# Tuning a minibinder against 4a-hydroxytetrahydrobiopterin dehydratase

Our target is 4a-hydroxytetrahydrobiopterin dehydratase from Chromatiales. The site we are looking at combines a helix face, a neighbouring strand and nearby loops. Nobody has measured binding here: every structure and outcome is computed.

Here is the target: MSDTTDIKLDGWQTQKRPPMLIRRFEFEDYDQTRDFLDRLAEASEEMGYHPSLQFDRTTVSVNVSPLEETLGDLEVSFARKADELAGQTQEG

And here is our 68-residue starting binder: NPEEEFLEKYAGTVKASMRLYIEVRRIVRERVGVTLARVMGASLMRAVERAQAGEEPDLEEVVAEVLQ

Co-folded model of the target and the binder:
Amino acid sequence: MSDTTDIKLDGWQTQKRPPMLIRRFEFEDYDQTRDFLDRLAEASEEMGYHPSLQFDRTTVSVNVSPLEETLGDLEVSFARKADELAGQTQEG
Amino acid sequence: NPEEEFLEKYAGTVKASMRLYIEVRRIVRERVGVTLARVMGASLMRAVERAQAGEEPDLEEVVAEVLQ
Repeated sequence: MSDTTDIKLDGWQTQKRPPMLIRRFEFEDYDQTRDFLDRLAEASEEMGYHPSLQFDRTTVSVNVSPLEETLGDLEVSFARKADELAGQTQEG
Repeated sequence: NPEEEFLEKYAGTVKASMRLYIEVRRIVRERVGVTLARVMGASLMRAVERAQAGEEPDLEEVVAEVLQ
């Protein structure tokens, strides 16, 4: 089921060259955006994975590139964690 | 909110690694404490933006902006 070259993850765009998972998160205001960034930062430290980011006042795009050669379990787990954290931020 | 005003004026999006975001956030928190660090969001975003442009974060500049 977990084929690192053919990953399908709901809400995420899977790019093959170079390998990457990409998702843009949208928030109501900057308080939510900042809260998500801070939650994501804590998760990054806990999981040992650090994505690339593009963000403004109300959006955060998270780019998950392979830590080594290919997208693996860590990268998929991080992407799922990001989804969870975004949901928590949006719920209040 | 100075942080929000900075982001509204910034053309495009801020691009940064999470490592840089965390490091700048840690430095700000260590120098001014957790509560004040939240209010300093604009200074954090500015430091991240400067690193995106190839500049080294300036710890004294960040602290000076808080103390004004």

Let's get oriented. The binder's first helix lies against target Y30 and R57. Its short strand pairs with target L53 and F55 through backbone hydrogen bonds, and its second helix covers target L37, D38, A41 and H50. Substitutions are always in the binder, and the starting design is our first running best.

## 1. T13R and Y21W

Binder T13 rests on target Q54 and F55, while binder Y21 touches target L37 and A41 and hydrogen-bonds to D38. This candidate is predicted to engage the target less strongly than the running best. It has no reliable pose, and although losing the tyrosine hydroxyl may matter, we cannot separate the two substitutions.

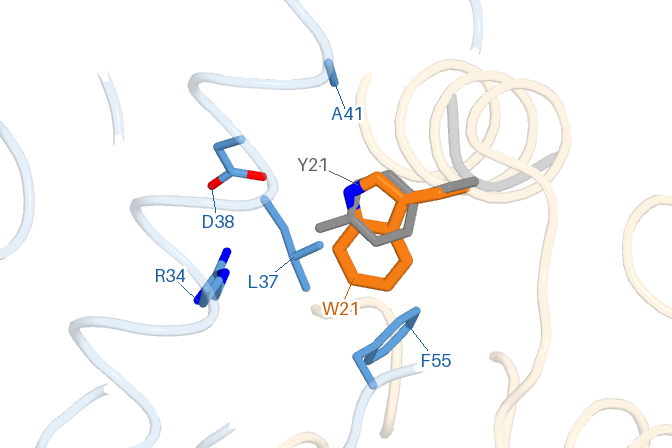
Y21W is shown with the old side chain gray, the new one orange, and target residues including L37, D38 and F55 blue. Each close-up shows one of several predicted models, with close polar atoms joined by dashes; the discussion ignores those that don't recur across predictions.

## 2. S17V and M18V

Binder S17 grazes target P51 and S52, whereas M18, starting the second helix, nestles among target L40, A41, H50, P51 and L53. Predicted affinity falls. The binder's placement becomes uncertain; perhaps short, branched valine cannot fill methionine's pocket, though S17V may contribute.

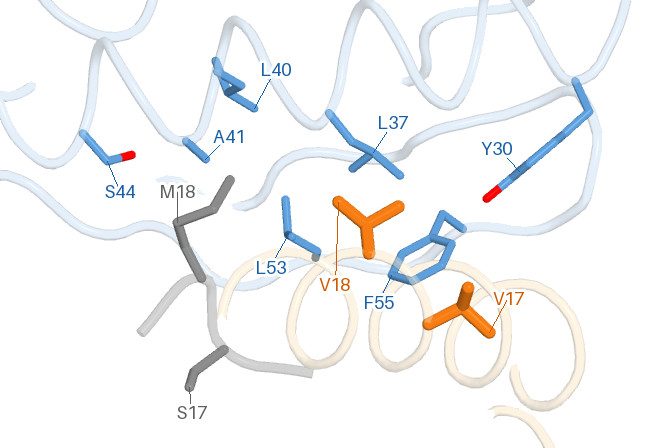
M18V and S17V are laid onto the earlier pose, near target L40, A41 and L53.

## 3. Y21W and I22V

Now we pair the tryptophan with a shortening of I22, which leans from the second helix onto target A41 and E45. This candidate is expected to be a weaker binder than the running best. No dependable pose emerges, and either the missing hydroxyl or reduced packing could be responsible.

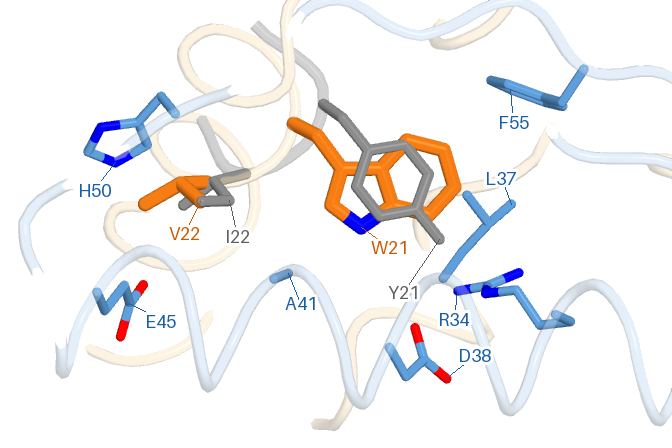
Y21W and I22V appear beside target D38, A41 and E45.

## 4. G41T

In the binder's third helix, G41 only brushes target R34. Once threonine is introduced, the modelled interaction strengthens greatly, and this becomes the running best.

Yet T41 makes no lasting target contact. Instead, binder A37 now meets target Y30, and binder L44 replaces M45 against target F55. Replacing flexible glycine plausibly steadies or repositions this helix.

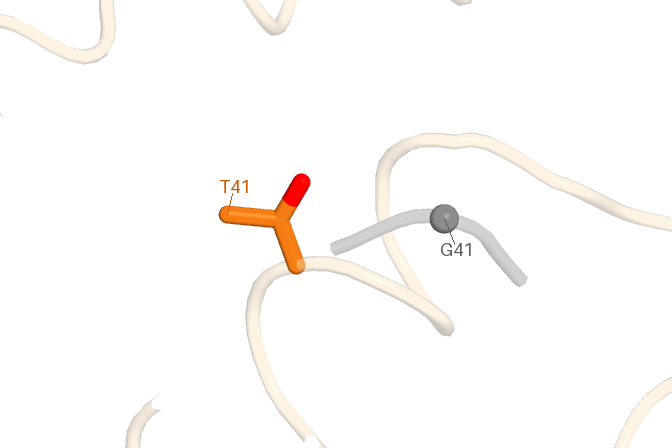
G41T is shown with the old binder laid onto the new pose and no target residue close enough to draw.

## 5. I22W and L44F

We carry T41 forward and enlarge I22, on target A41 and E45, and L44, on target F55. The candidate is predicted to engage far less strongly. Its pose is unresolved, but either ring might crowd a space suited to an aliphatic side chain.

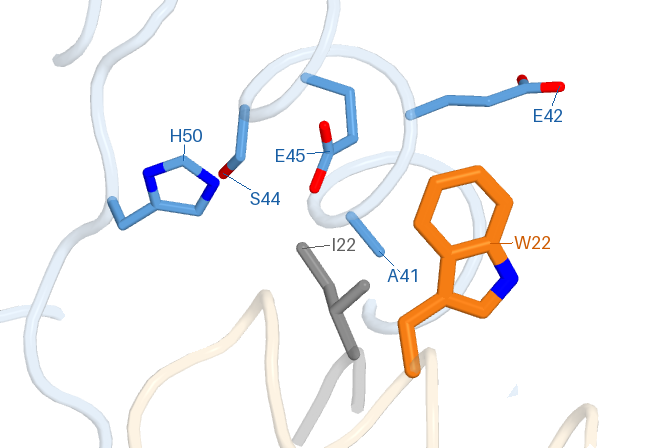
I22W appears near target A41, E45 and H50.

## 6. Y21R and R25L

Both binder residues hold target D38, Y21 by a hydrogen bond and R25 by a salt bridge; the tyrosine also touches target L37, A41 and F55. Computed affinity falls sharply, and we get no trustworthy pose. Presumably an arginine at 21 cannot stand in for both the ring and the original charge.

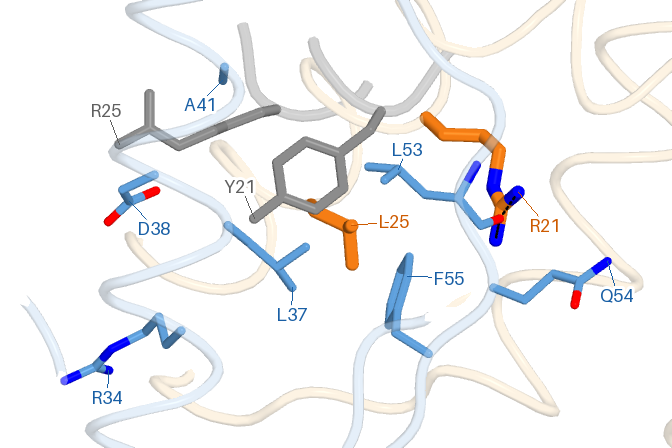
Y21R and R25L appear with target L37, D38 and F55.

## 7. L7A and T13R

In the running best, first-helix L7 touches target Y30, and loop residue T13 touches target F55. This candidate is predicted to be much the weaker binder, with no settled placement. Alanine may leave the target's tyrosine uncovered, or arginine may suit the loop poorly.

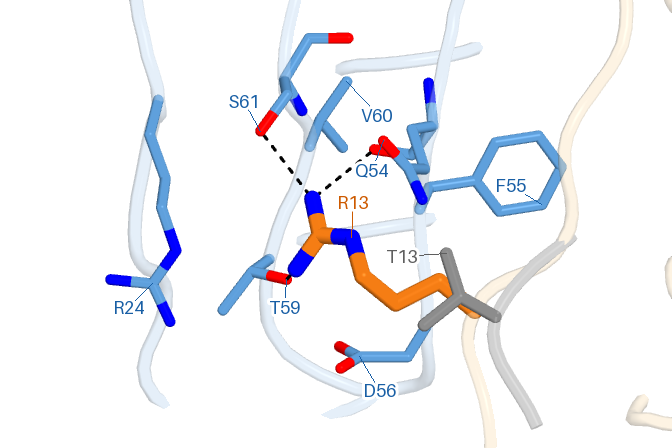
T13R appears near target Q54, F55 and D56.

## 8. M18Y and A37Y

Binder M18 occupies the pocket around target L40 and L53, and binder A37 sits against target Y30. Once both become tyrosine, the modelled interaction weakens greatly. Without a reliable pose, we can only suspect that one or both places lack room for a rigid ring.

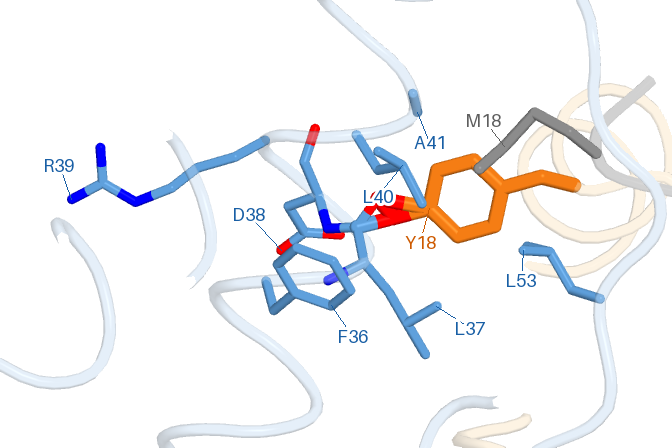
M18Y appears among target L37, L40, A41 and L53.

## 9. K15Q

On the binder's strand, K15 lies against target Q54. The glutamine candidate is predicted to engage far less strongly, and its pose is uncertain. Lysine's length or charge may matter, but that contact hardly explains so large a loss.

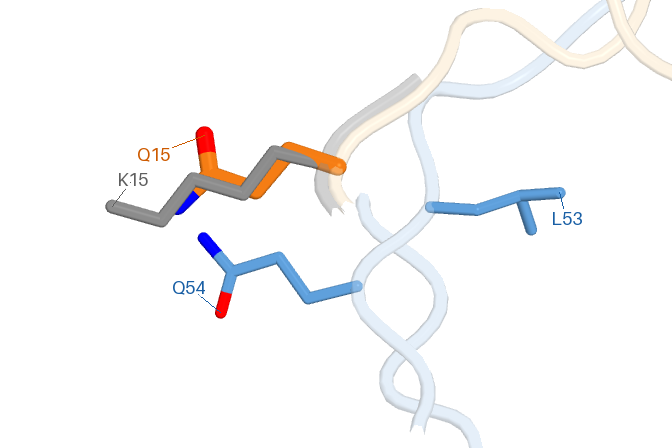
K15Q appears beside target L53 and Q54.

## 10. Y21W

Here tryptophan comes alone, replacing the tyrosine that touches target L37, A41 and F55 and hydrogen-bonds to D38. Predicted affinity falls steeply. Again there is no dependable pose, but now we can attribute the loss to this substitution. The indole is probably too bulky, or unable to reproduce the hydroxyl's bond.

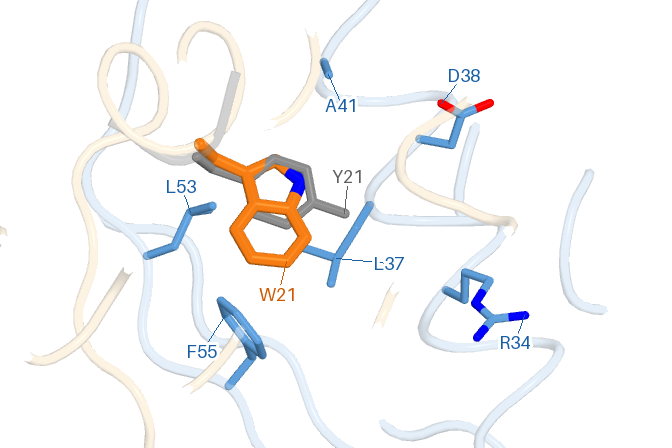
Y21W appears with target L37, D38, A41 and F55.

## 11. A37K

Binder A37 puts its methyl group against target Y30. The lysine candidate is expected to be by far the weaker binder. K37 keeps no steady contact with the target, suggesting that a long, charged side chain spoils a close fit.

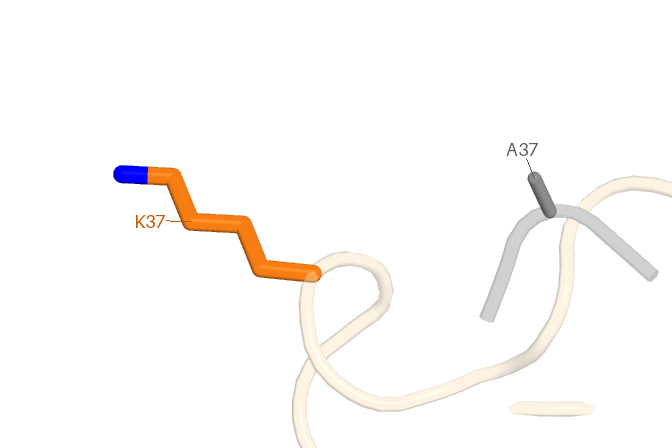
A37K is shown with the old binder laid onto the new pose and no target residue near enough to draw.

## 12. L7M and M45I

Binder L7 touches target Y30, while third-helix M45 now has no persistent target contact. Once both substitutions are introduced, the predicted interaction strengthens greatly, giving us a new running best.

M7 reaches target D56 and R57 as well as Y30, while I45 stays off the target. Binder E4 gains a hydrogen bond to the backbone of target Y30, and binder T35 meets target R34, though Y21 leaves target A41. Flexible methionine may fit this surface better, and isoleucine may adjust the binder's own packing; neither gets sole credit.

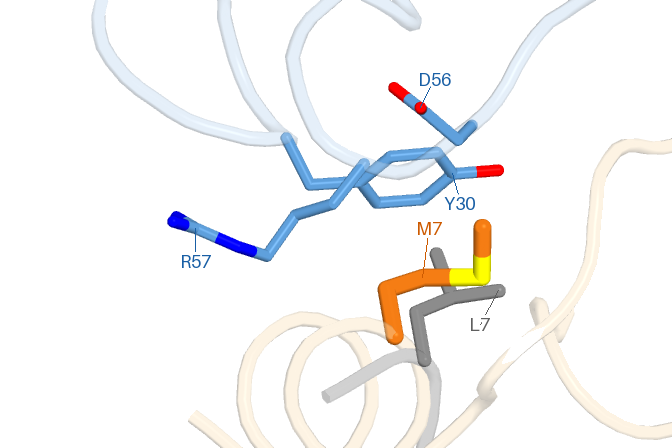
L7M appears with target Y30, D56 and R57.

## 13. M7F and A16W

Binder M7 spans target Y30, D56 and R57, and A16 pairs its backbone with target L53. This candidate is predicted to engage far less strongly than the new running best.

Both rings add contact with target F55, and W16 also presses on L53. However, binder E4 loses its hydrogen bond, and K15 and T35 lose their packing on target Q54 and R34. The added bulk seems to displace neighbouring interactions.

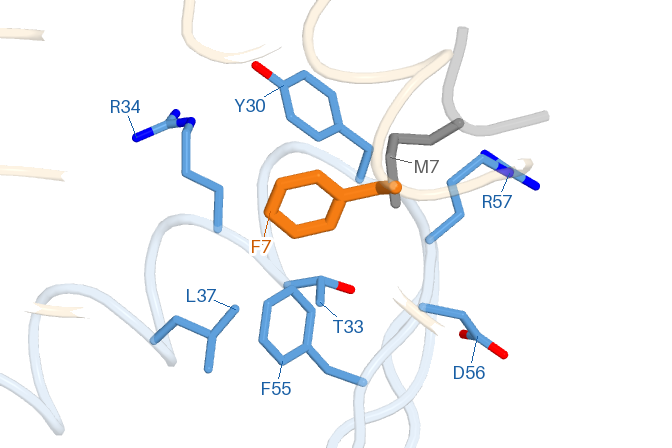
M7F appears among target Y30, F55, D56 and R57.

## 14. A37K and I45M

We replace A37, still on target Y30, and return I45, which lacks steady target contact, to methionine. Computed affinity falls a long way.

This time K37 touches target Y30 and forms a salt bridge with D31, and binder T41 hydrogen-bonds to target Y30. But the binder's E4 hydrogen bond and T35 packing disappear. Lysine is a suspect, given its earlier result alone, although the reversion may also cost something.

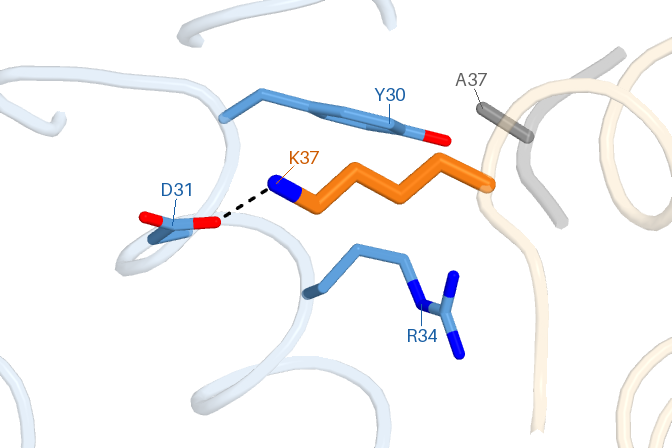
A37K appears beside target Y30, D31 and R34.

## 15. A16T

Binder A16 holds target L53 through its backbone. The threonine candidate is predicted to be the weaker binder. T16 keeps that bond and adds packing on L53, but binder Y21 trades target F55 for A41, and binder T35 and A37 lose their packing. A branched side chain here may nudge the binder out of position.

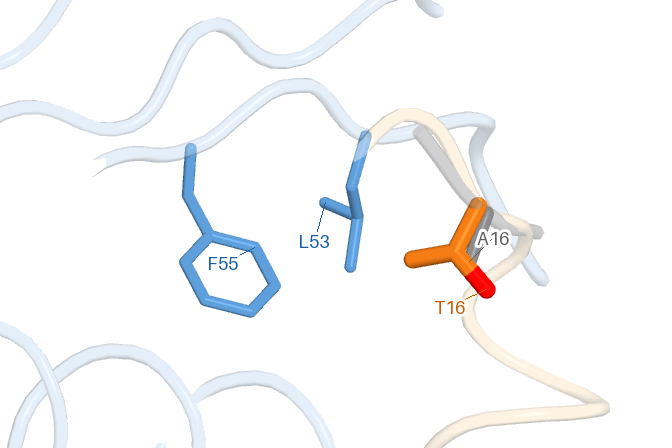
A16T appears next to target L53 and F55.

## 16. S17T

On the binder's strand, S17 only skims target P51 and S52. Once threonine is introduced, the modelled interaction weakens greatly. T17 skims those residues and L53, while binder Y21 gains target A41 and binder T41 bonds to target Y30. These contacts do not explain the loss.

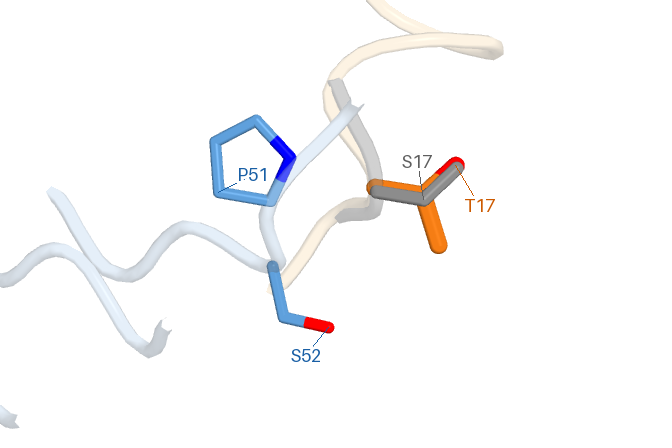
S17T appears near target P51 and S52.

## 17. R26K

Binder R26, in the second helix, has no stable target contact. The lysine candidate is predicted to engage far less strongly. K26 has no such contact either; binder T35 loses its packing on target R34, and Y21 regains target A41. Any effect is presumably indirect, and its size is unexplained.

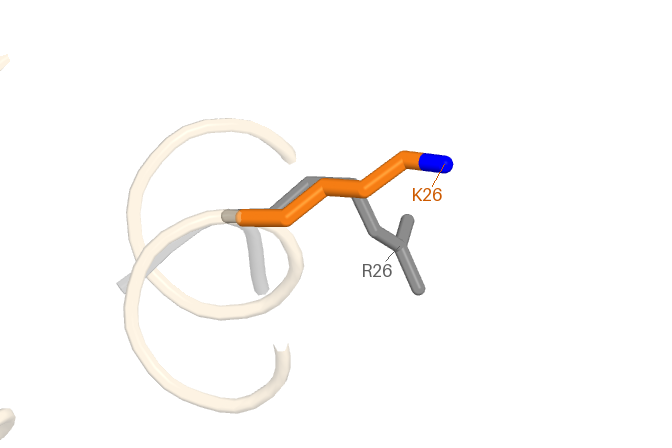
R26K is shown with no target residue close enough to draw.

## What this target wants

The best design overall is candidate 12, carrying G41T, L7M and M45I. It has a confidently modelled interface and is predicted to bind far better than the start.

Here is its sequence: NPEEEFMEKYAGTVKASMRLYIEVRRIVRERVGVTLARVMTASLIRAVERAQAGEEPDLEEVVAEVLQ

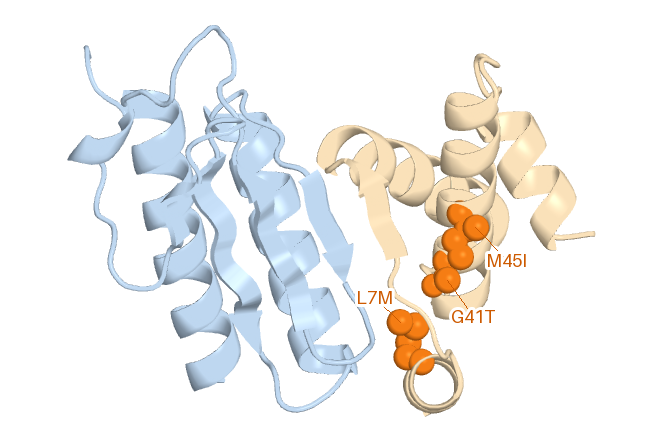
The whole complex shows the target in pale blue, the binder in pale orange, and side chains that differ from the start as orange spheres.

So what do the predictions favor? At the centre, they favor a binder strand whose V14 and A16 pair with target F55 and L53, with lysine at 15, a small alanine at 16 and serine at 17. The favored second helix keeps flexible M18 in the pocket by target L40, aliphatic I22 on target A41, and Y21 and R25 offering a hydroxyl and a positive charge to target D38.

Around target Y30, they favor binder M7, tested together with I45, and a small A37. Threonine beats glycine at binder position 41, apparently by helping to seat A37 on target Y30 and L44 on target F55.

They disfavor tryptophan at 21, lysine at 37, and every tested pair that adds aromatic bulk. Even conservative substitutions such as S17T and R26K carry large predicted costs. And when you see a new contact, check what the rest of the interface gives up for it.